The starting design was a 67-residue helical minibinder that lay against adenylyl-sulfate kinase from Pseudomonadota, mainly through its second and fourth helices. All structures and binding effects described here were computed, and none was measured.

Target sequence: MKILVMGLPGSGKTYLSERLQPLLEAAWFNADKVRSMAGDWDFSEEARTRQSLRMKSIADFESSHGRIVICDFVCPTKETRDIFSADVLIWMDTIKEGRFEDTNALFENPKKVDFHVKEWNDHNHNDIAEEIKKNV

Starting design: GREEMERFKRLLLKFKADKDAATEEEREFLKMMFFELIGNPGGLAEIFASRELSEALRPLMEYFVGN

Predicted complex (target, then binder):
Amino acid sequence: MKILVMGLPGSGKTYLSERLQPLLEAAWFNADKVRSMAGDWDFSEEARTRQSLRMKSIADFESSHGRIVICDFVCPTKETRDIFSADVLIWMDTIKEGRFEDTNALFENPKKVDFHVKEWNDHNHNDIAEEIKKNV
Amino acid sequence: GREEMERFKRLLLKFKADKDAATEEEREFLKMMFFELIGNPGGLAEIFASRELSEALRPLMEYFVGN
Repeated sequence: MKILVMGLPGSGKTYLSERLQPLLEAAWFNADKVRSMAGDWDFSEEARTRQSLRMKSIADFESSHGRIVICDFVCPTKETRDIFSADVLIWMDTIKEGRFEDTNALFENPKKVDFHVKEWNDHNHNDIAEEIKKNV
Repeated sequence: GREEMERFKRLLLKFKADKDAATEEEREFLKMMFFELIGNPGGLAEIFASRELSEALRPLMEYFVGN
């Protein structure tokens, strides 16, 4: 099972992912860490495709071995989300605009969302984890 | 290229057997190749065609990206 935690920078993706990970006993891959280890901080359209492919590749590897996988990254467009091909999509919709104007302009609101987090609270991760566990 | 892929396969198996046997240059090559392959469509296809190489990929992935 591949879980995508997506949303604008600063929406709380990492905060949610770090709390979900132990509840699901999941593999967790943070895209900024993956970019850092790859030495790839290009944010062009080609680089976003490349980053989605990286996240897909490592997520598919762990998922094919029977693990639940959490990947958190902006994943701003339908194309980048289709490349990743998540089983569960969590949209962190806690802010209207992030710090980066070009990311705000590029961002396409997802239409098919399994969990839509509009406001942060300290129990969202518990509620989401309970719902996901019913389908494992 | 082909030469780099064959070197990656050999070093991948070496790293699985004993991660401390790899030189600093060999670890840097493994890192470069790993992130190149995961960033391309089907880049890991040749690795996944071999059970031995697929199993060797896990400790390398844990080393670079965790979990």

From the binder's second helix, K31 and F35 leaned on target M37, while I38 reached target R54, S57 and I58. Binder F48, L57, R58 and M61 gathered around target F61, and binder V65 covered target F29 and V34. The patch was largely hydrophobic, with the target's charged E62 and R67 alongside. This design was the first lead, and each round mutated whichever design was then the current lead.

Round 1 tried K31W, replacing the lysine that rested on target M37. Per the model, binding moved downward relative to the starting design. The variant could not be placed reliably; perhaps the rigid indole fitted less easily than a flexible lysine.

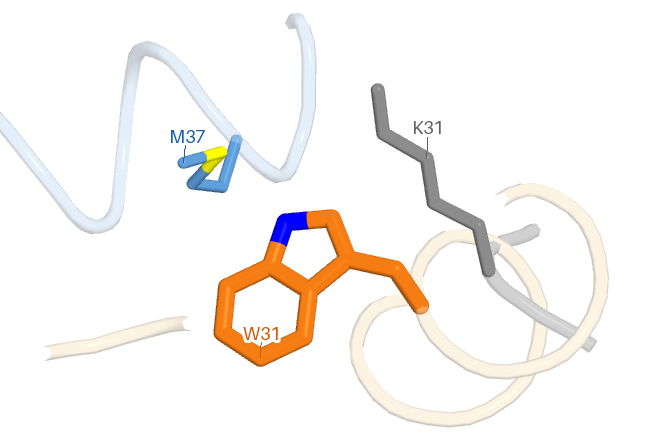
K31W beside target M37, with the old side chain gray, the new one orange and target residues blue. Dashes in these pictures mark polar contacts in a single prediction; some don't hold up in repeat predictions, and the text doesn't count them.

Round 2 made L57F, at a fourth-helix leucine touching target F61. Versus the current lead, it was predicted to bind better, and it was carried forward. The phenylalanine met the same target ring, plausibly gaining from aromatic packing. Elsewhere, binder E62 formed a salt bridge with target R67 while nearing target E62, the binder's G66 backbone hydrogen-bonded to target K33, and binder N67 left target A27.

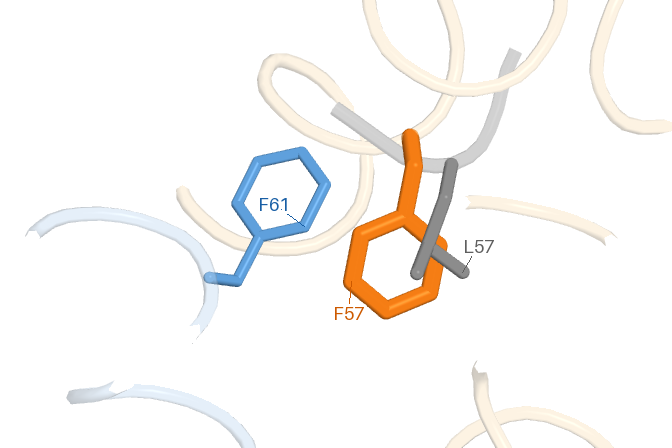
L57F with target F61.

Round 3 tested I38E, where the isoleucine lay against target R54, S57 and I58 and its backbone hydrogen-bonded to S57. Summed up briefly, the prediction was far worse. No dependable binding mode emerged. Despite the nearby arginine, burying a carboxylate probably cost too much at a site suited to hydrocarbon.

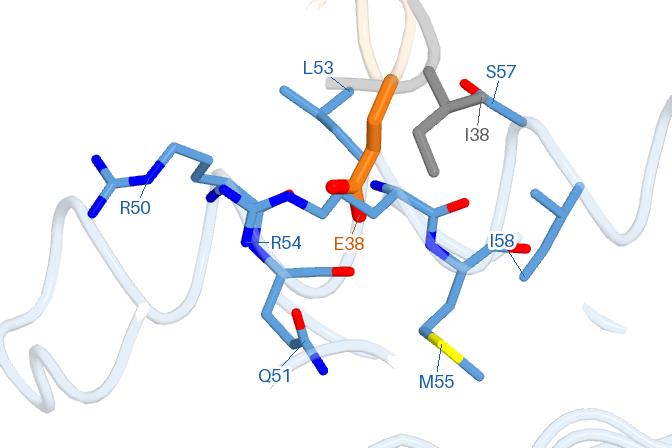
I38E laid onto the earlier design's pose, among target residues including R54, S57 and I58.

Round 4 made K31Y, at a lysine that by now both touched target M37 and hydrogen-bonded to its backbone. What happened to modelled binding was that it went down. Tyrosine kept both interactions, so the contacts did not explain the loss. Taken with K31W, it suggested that lysine's flexibility or charge suited this position better than a ring.

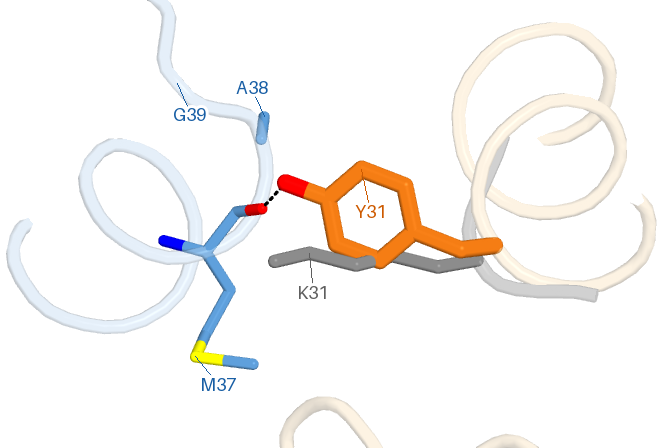
K31Y with target M37, A38 and G39.

Round 5 introduced M61L, where the methionine nestled among target F29, I58, F61 and E62. With leucine present, the binder's predicted hold tightened, and the mutation was kept. Its neighbours were unchanged, so I suspect that leucine filled the same hydrophobic space while giving up less conformational freedom.

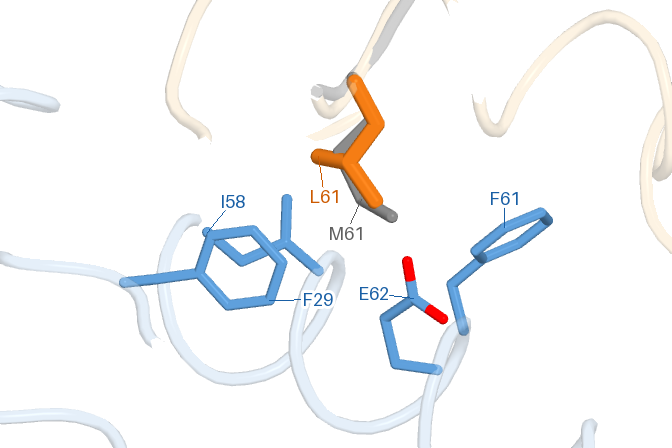
M61L among target F29, I58, F61 and E62.

Round 6 tried F57E, replacing the ring that lay against target F61. This was expected to weaken binding greatly. The model found no convincing placement, presumably because a charged group was a poor partner for a face that leucine and phenylalanine could both cover.

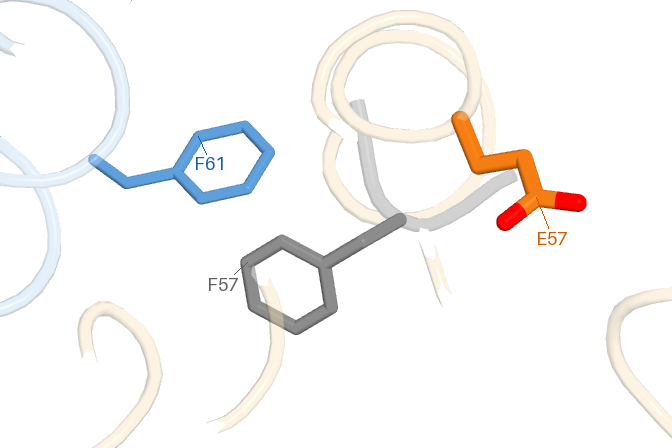
F57E laid onto the earlier design's pose, beside target F61.

Round 7 made V65Y, at the valine covering target F29 and V34. Relative to the current lead, computed binding moved sharply downward. The complex became uncertain, and the likeliest reading was that tyrosine overfilled a space suited to a small branched residue.

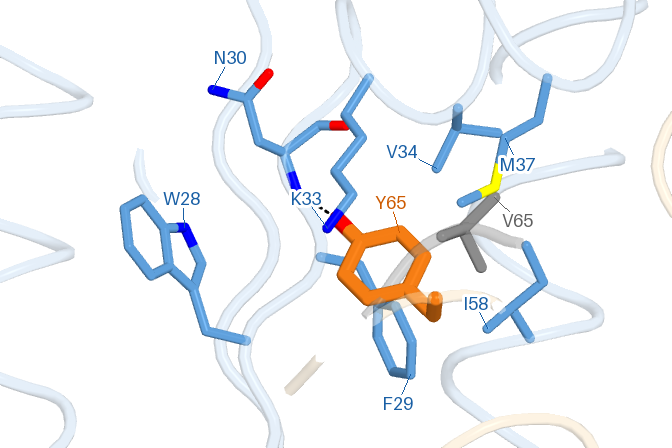
V65Y among target residues including F29, K33, V34 and M37.

Round 8 tested F34Y, on a second-helix phenylalanine that only grazed target I58. Against the current lead, it was predicted to bind far worse, and no trustworthy pose resulted. With so little direct contact at stake, the added hydroxyl may have disturbed the binder's own packing.

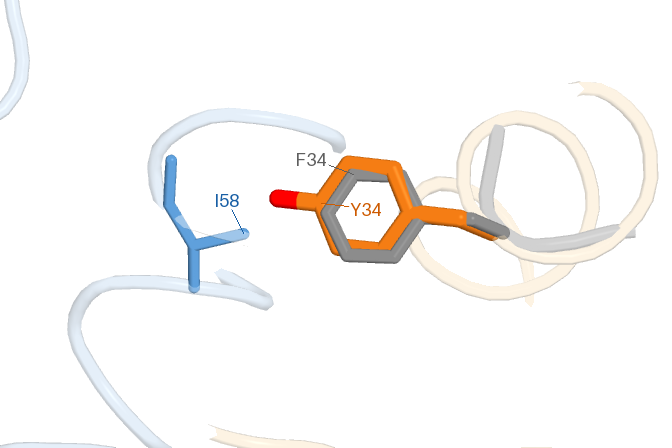
F34Y laid onto the earlier design's pose, near target I58.

Round 9 replaced the same ring, at the fringe of target I58, through F34L. In short, the forecast was far worse. Leucine made no consistent target contact, and binder L61 lost target F61, although binder V65 gained target M37. Both substitutions fitted the idea that F34 supported the interface from within the binder.

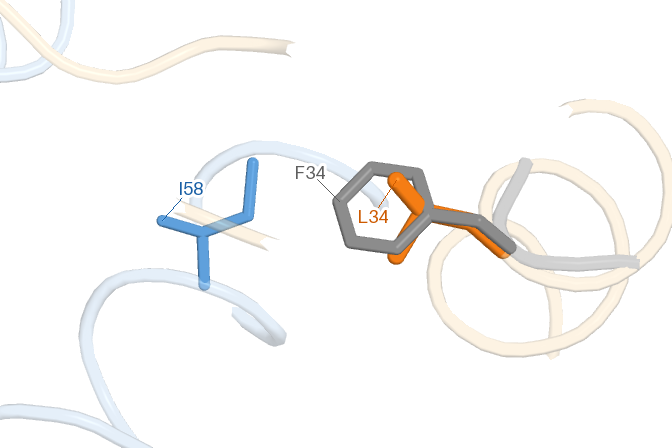
F34L near target I58.

Round 10 made F35M, where the phenylalanine covered target M37 and A38. Predicted binding went down. Methionine kept both partners and binder F64 reached target M37, but binder K31 lost its hydrogen bond there and binder I38 stopped packing against target S57. The broad ring may have seated the second helix more firmly.

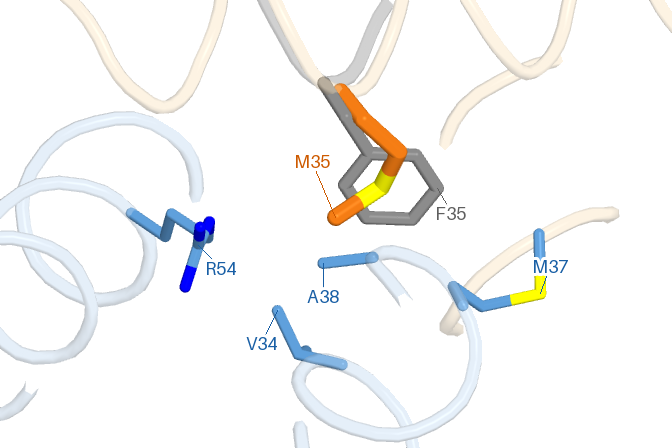
F35M with target V34, M37, A38 and R54.

Round 11 tried I47L, at a third-helix residue that just brushed target F61. With leucine in place, the modelled hold stayed about the same, and the current lead kept isoleucine. Leucine had no lasting target contact, as might be expected of a conservative swap at the periphery.

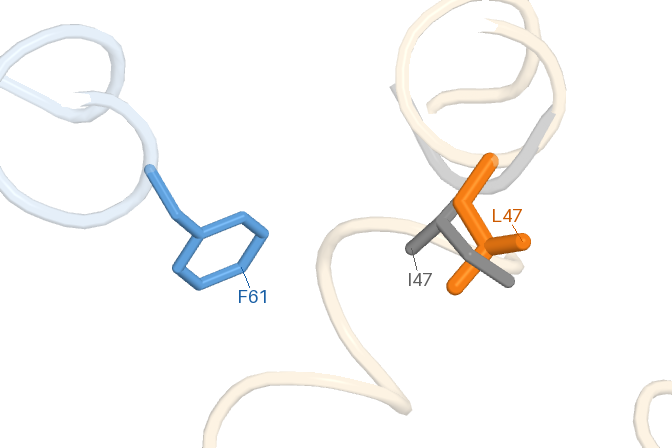
I47L near target F61.

Round 12 introduced G66I in the binder's tail, where the glycine backbone hydrogen-bonded to target K33. The mutation was expected to weaken binding severely, and the variant's position was left unresolved. Glycine allows backbone angles and close approaches that a beta-branched residue resists, and either could have mattered.

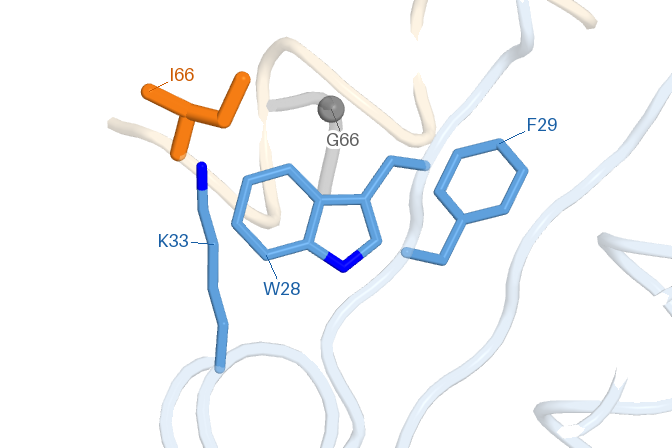
G66I laid onto the earlier design's pose, with target W28, F29 and K33.

Round 13 made N40T, at a loop asparagine in marginal contact with target S57. Per the model, binding moved upward, and this became the current lead. Threonine had no regular partner on the target, while binder R58 lost target H65 and binder N67 lost its backbone hydrogen bond with target W28. The contacts did not account for the gain; an effect on loop shape was possible.

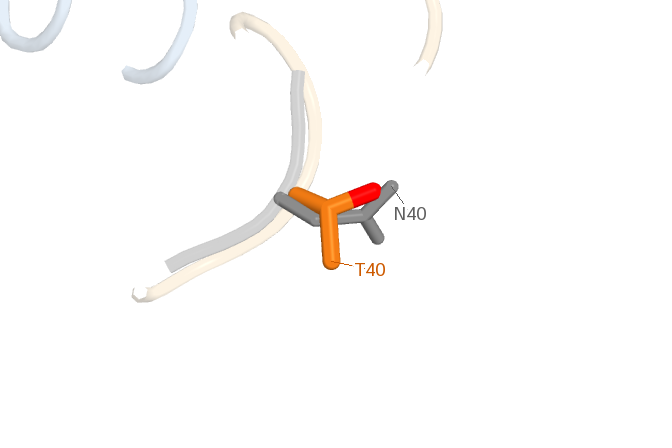
N40T, with no target residue close enough to be drawn.

Round 14 tested E62F, where the binder's glutamate paired with target R67 but also sat near the like charge of target E62. Versus the current lead, it was predicted to bind better, and it was retained. The ring lay against target A27, F29 and E62, binder V65 reached target M37, and binder N67 regained its backbone bond to target W28. Added nonpolar contact and relief from repulsion apparently outweighed the lost salt bridge.

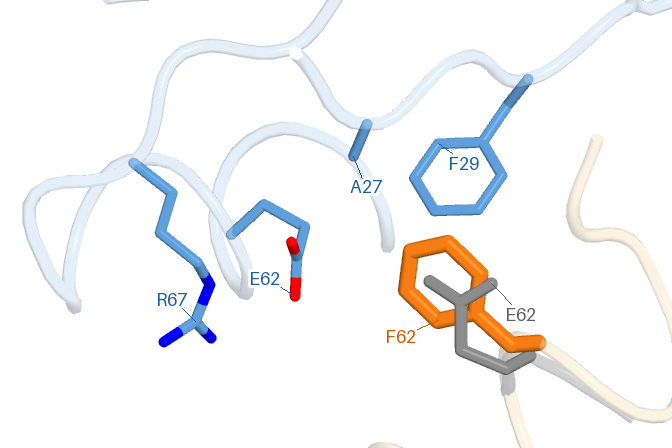
Binder E62F with target A27, F29, E62 and R67.

Round 15 tried L44Y, at a third-helix leucine resting on target S57. In a word, the prediction was worse. Tyrosine failed to keep a stable target contact, though binder I38 resumed packing against that serine. The larger ring probably could not sit where leucine had.

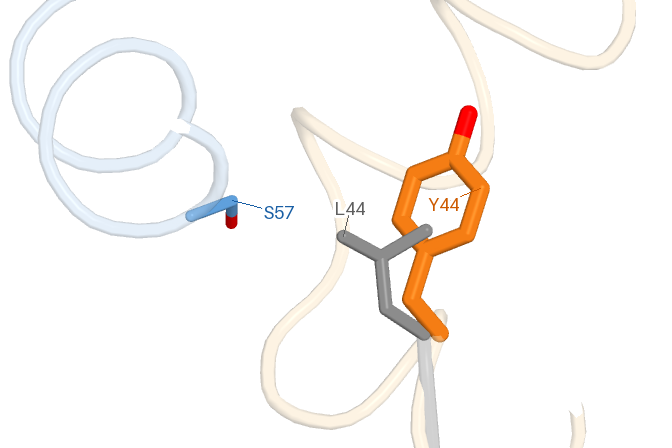
L44Y near target S57.

Round 16 made R58Q. The arginine lay along target F61, E62 and R67, forming a salt bridge with the glutamate despite the neighbouring positive charge. What happened to computed binding was that it fell. Glutamine retained only target F61, while binder L61 picked up target E62. The salt bridge and long side chain were likely worth more than any repulsion they brought.

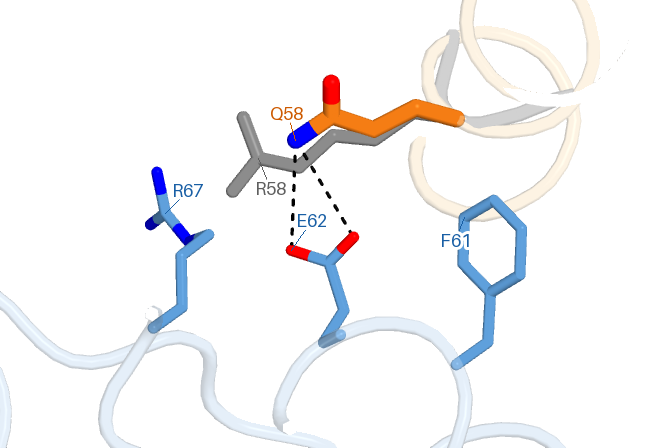
R58Q with target F61, E62 and R67.

Round 17 introduced F48S, where the third-helix ring contacted target F61 and H65. With serine present, the predicted hold tightened, and the mutation was kept. Serine scarcely reached either residue, but binder S54 gained a hydrogen bond to target H65. Removing the ring may have made room for that polar pairing.

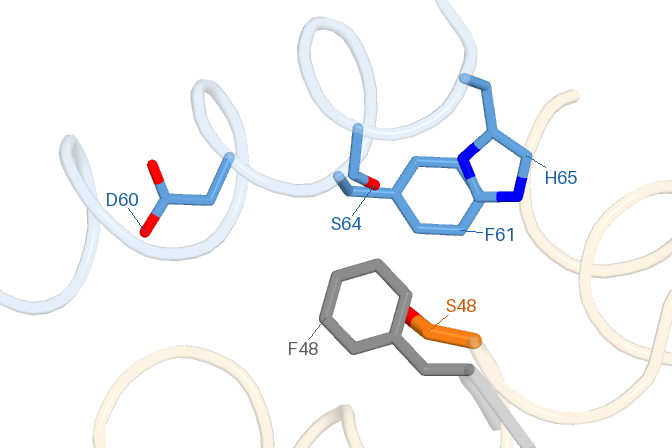
F48S with target D60, F61, S64 and H65.

The best design of the series was N40T/F48S/L57F/M61L/E62F, which ranked far above the start in predicted binding and had a confidently modelled interface.

Final design: GREEMERFKRLLLKFKADKDAATEEEREFLKMMFFELIGTPGGLAEISASRELSEAFRPLLFYFVGN

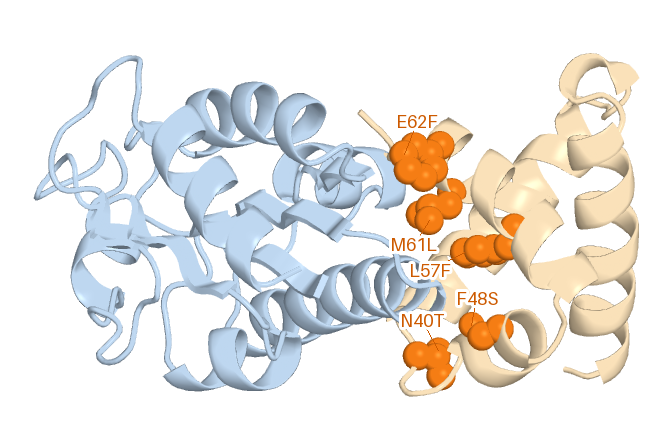
The whole final complex, with the target pale blue, the binder pale orange and the side chains that differ from the start as orange spheres.

For this target, the predictions favored a fourth helix that covered target F29, I58 and F61 with closely fitted hydrophobic groups: phenylalanine at binder positions 57 and 62, leucine at 61 and a compact valine at 65. Binder R58 supplied the complementary charge for target E62. On the binder's second helix they favored a flexible lysine at 31 and phenylalanine at 35 over target M37, isoleucine at 38, and phenylalanine at 34, probably as internal support. Around that core, the binder did best with threonine at 40, leucine at 44, glycine at 66, and a small serine at 48, which accompanied the hydrogen bond from binder S54 to target H65.

The predictions argued most strongly against putting glutamate at binder positions 38 or 57, adding bulk at 65 or 66, and changing F34 even modestly. They also disfavored aromatic rings at 31 and 44, methionine at 35, and glutamine in place of the arginine at 58.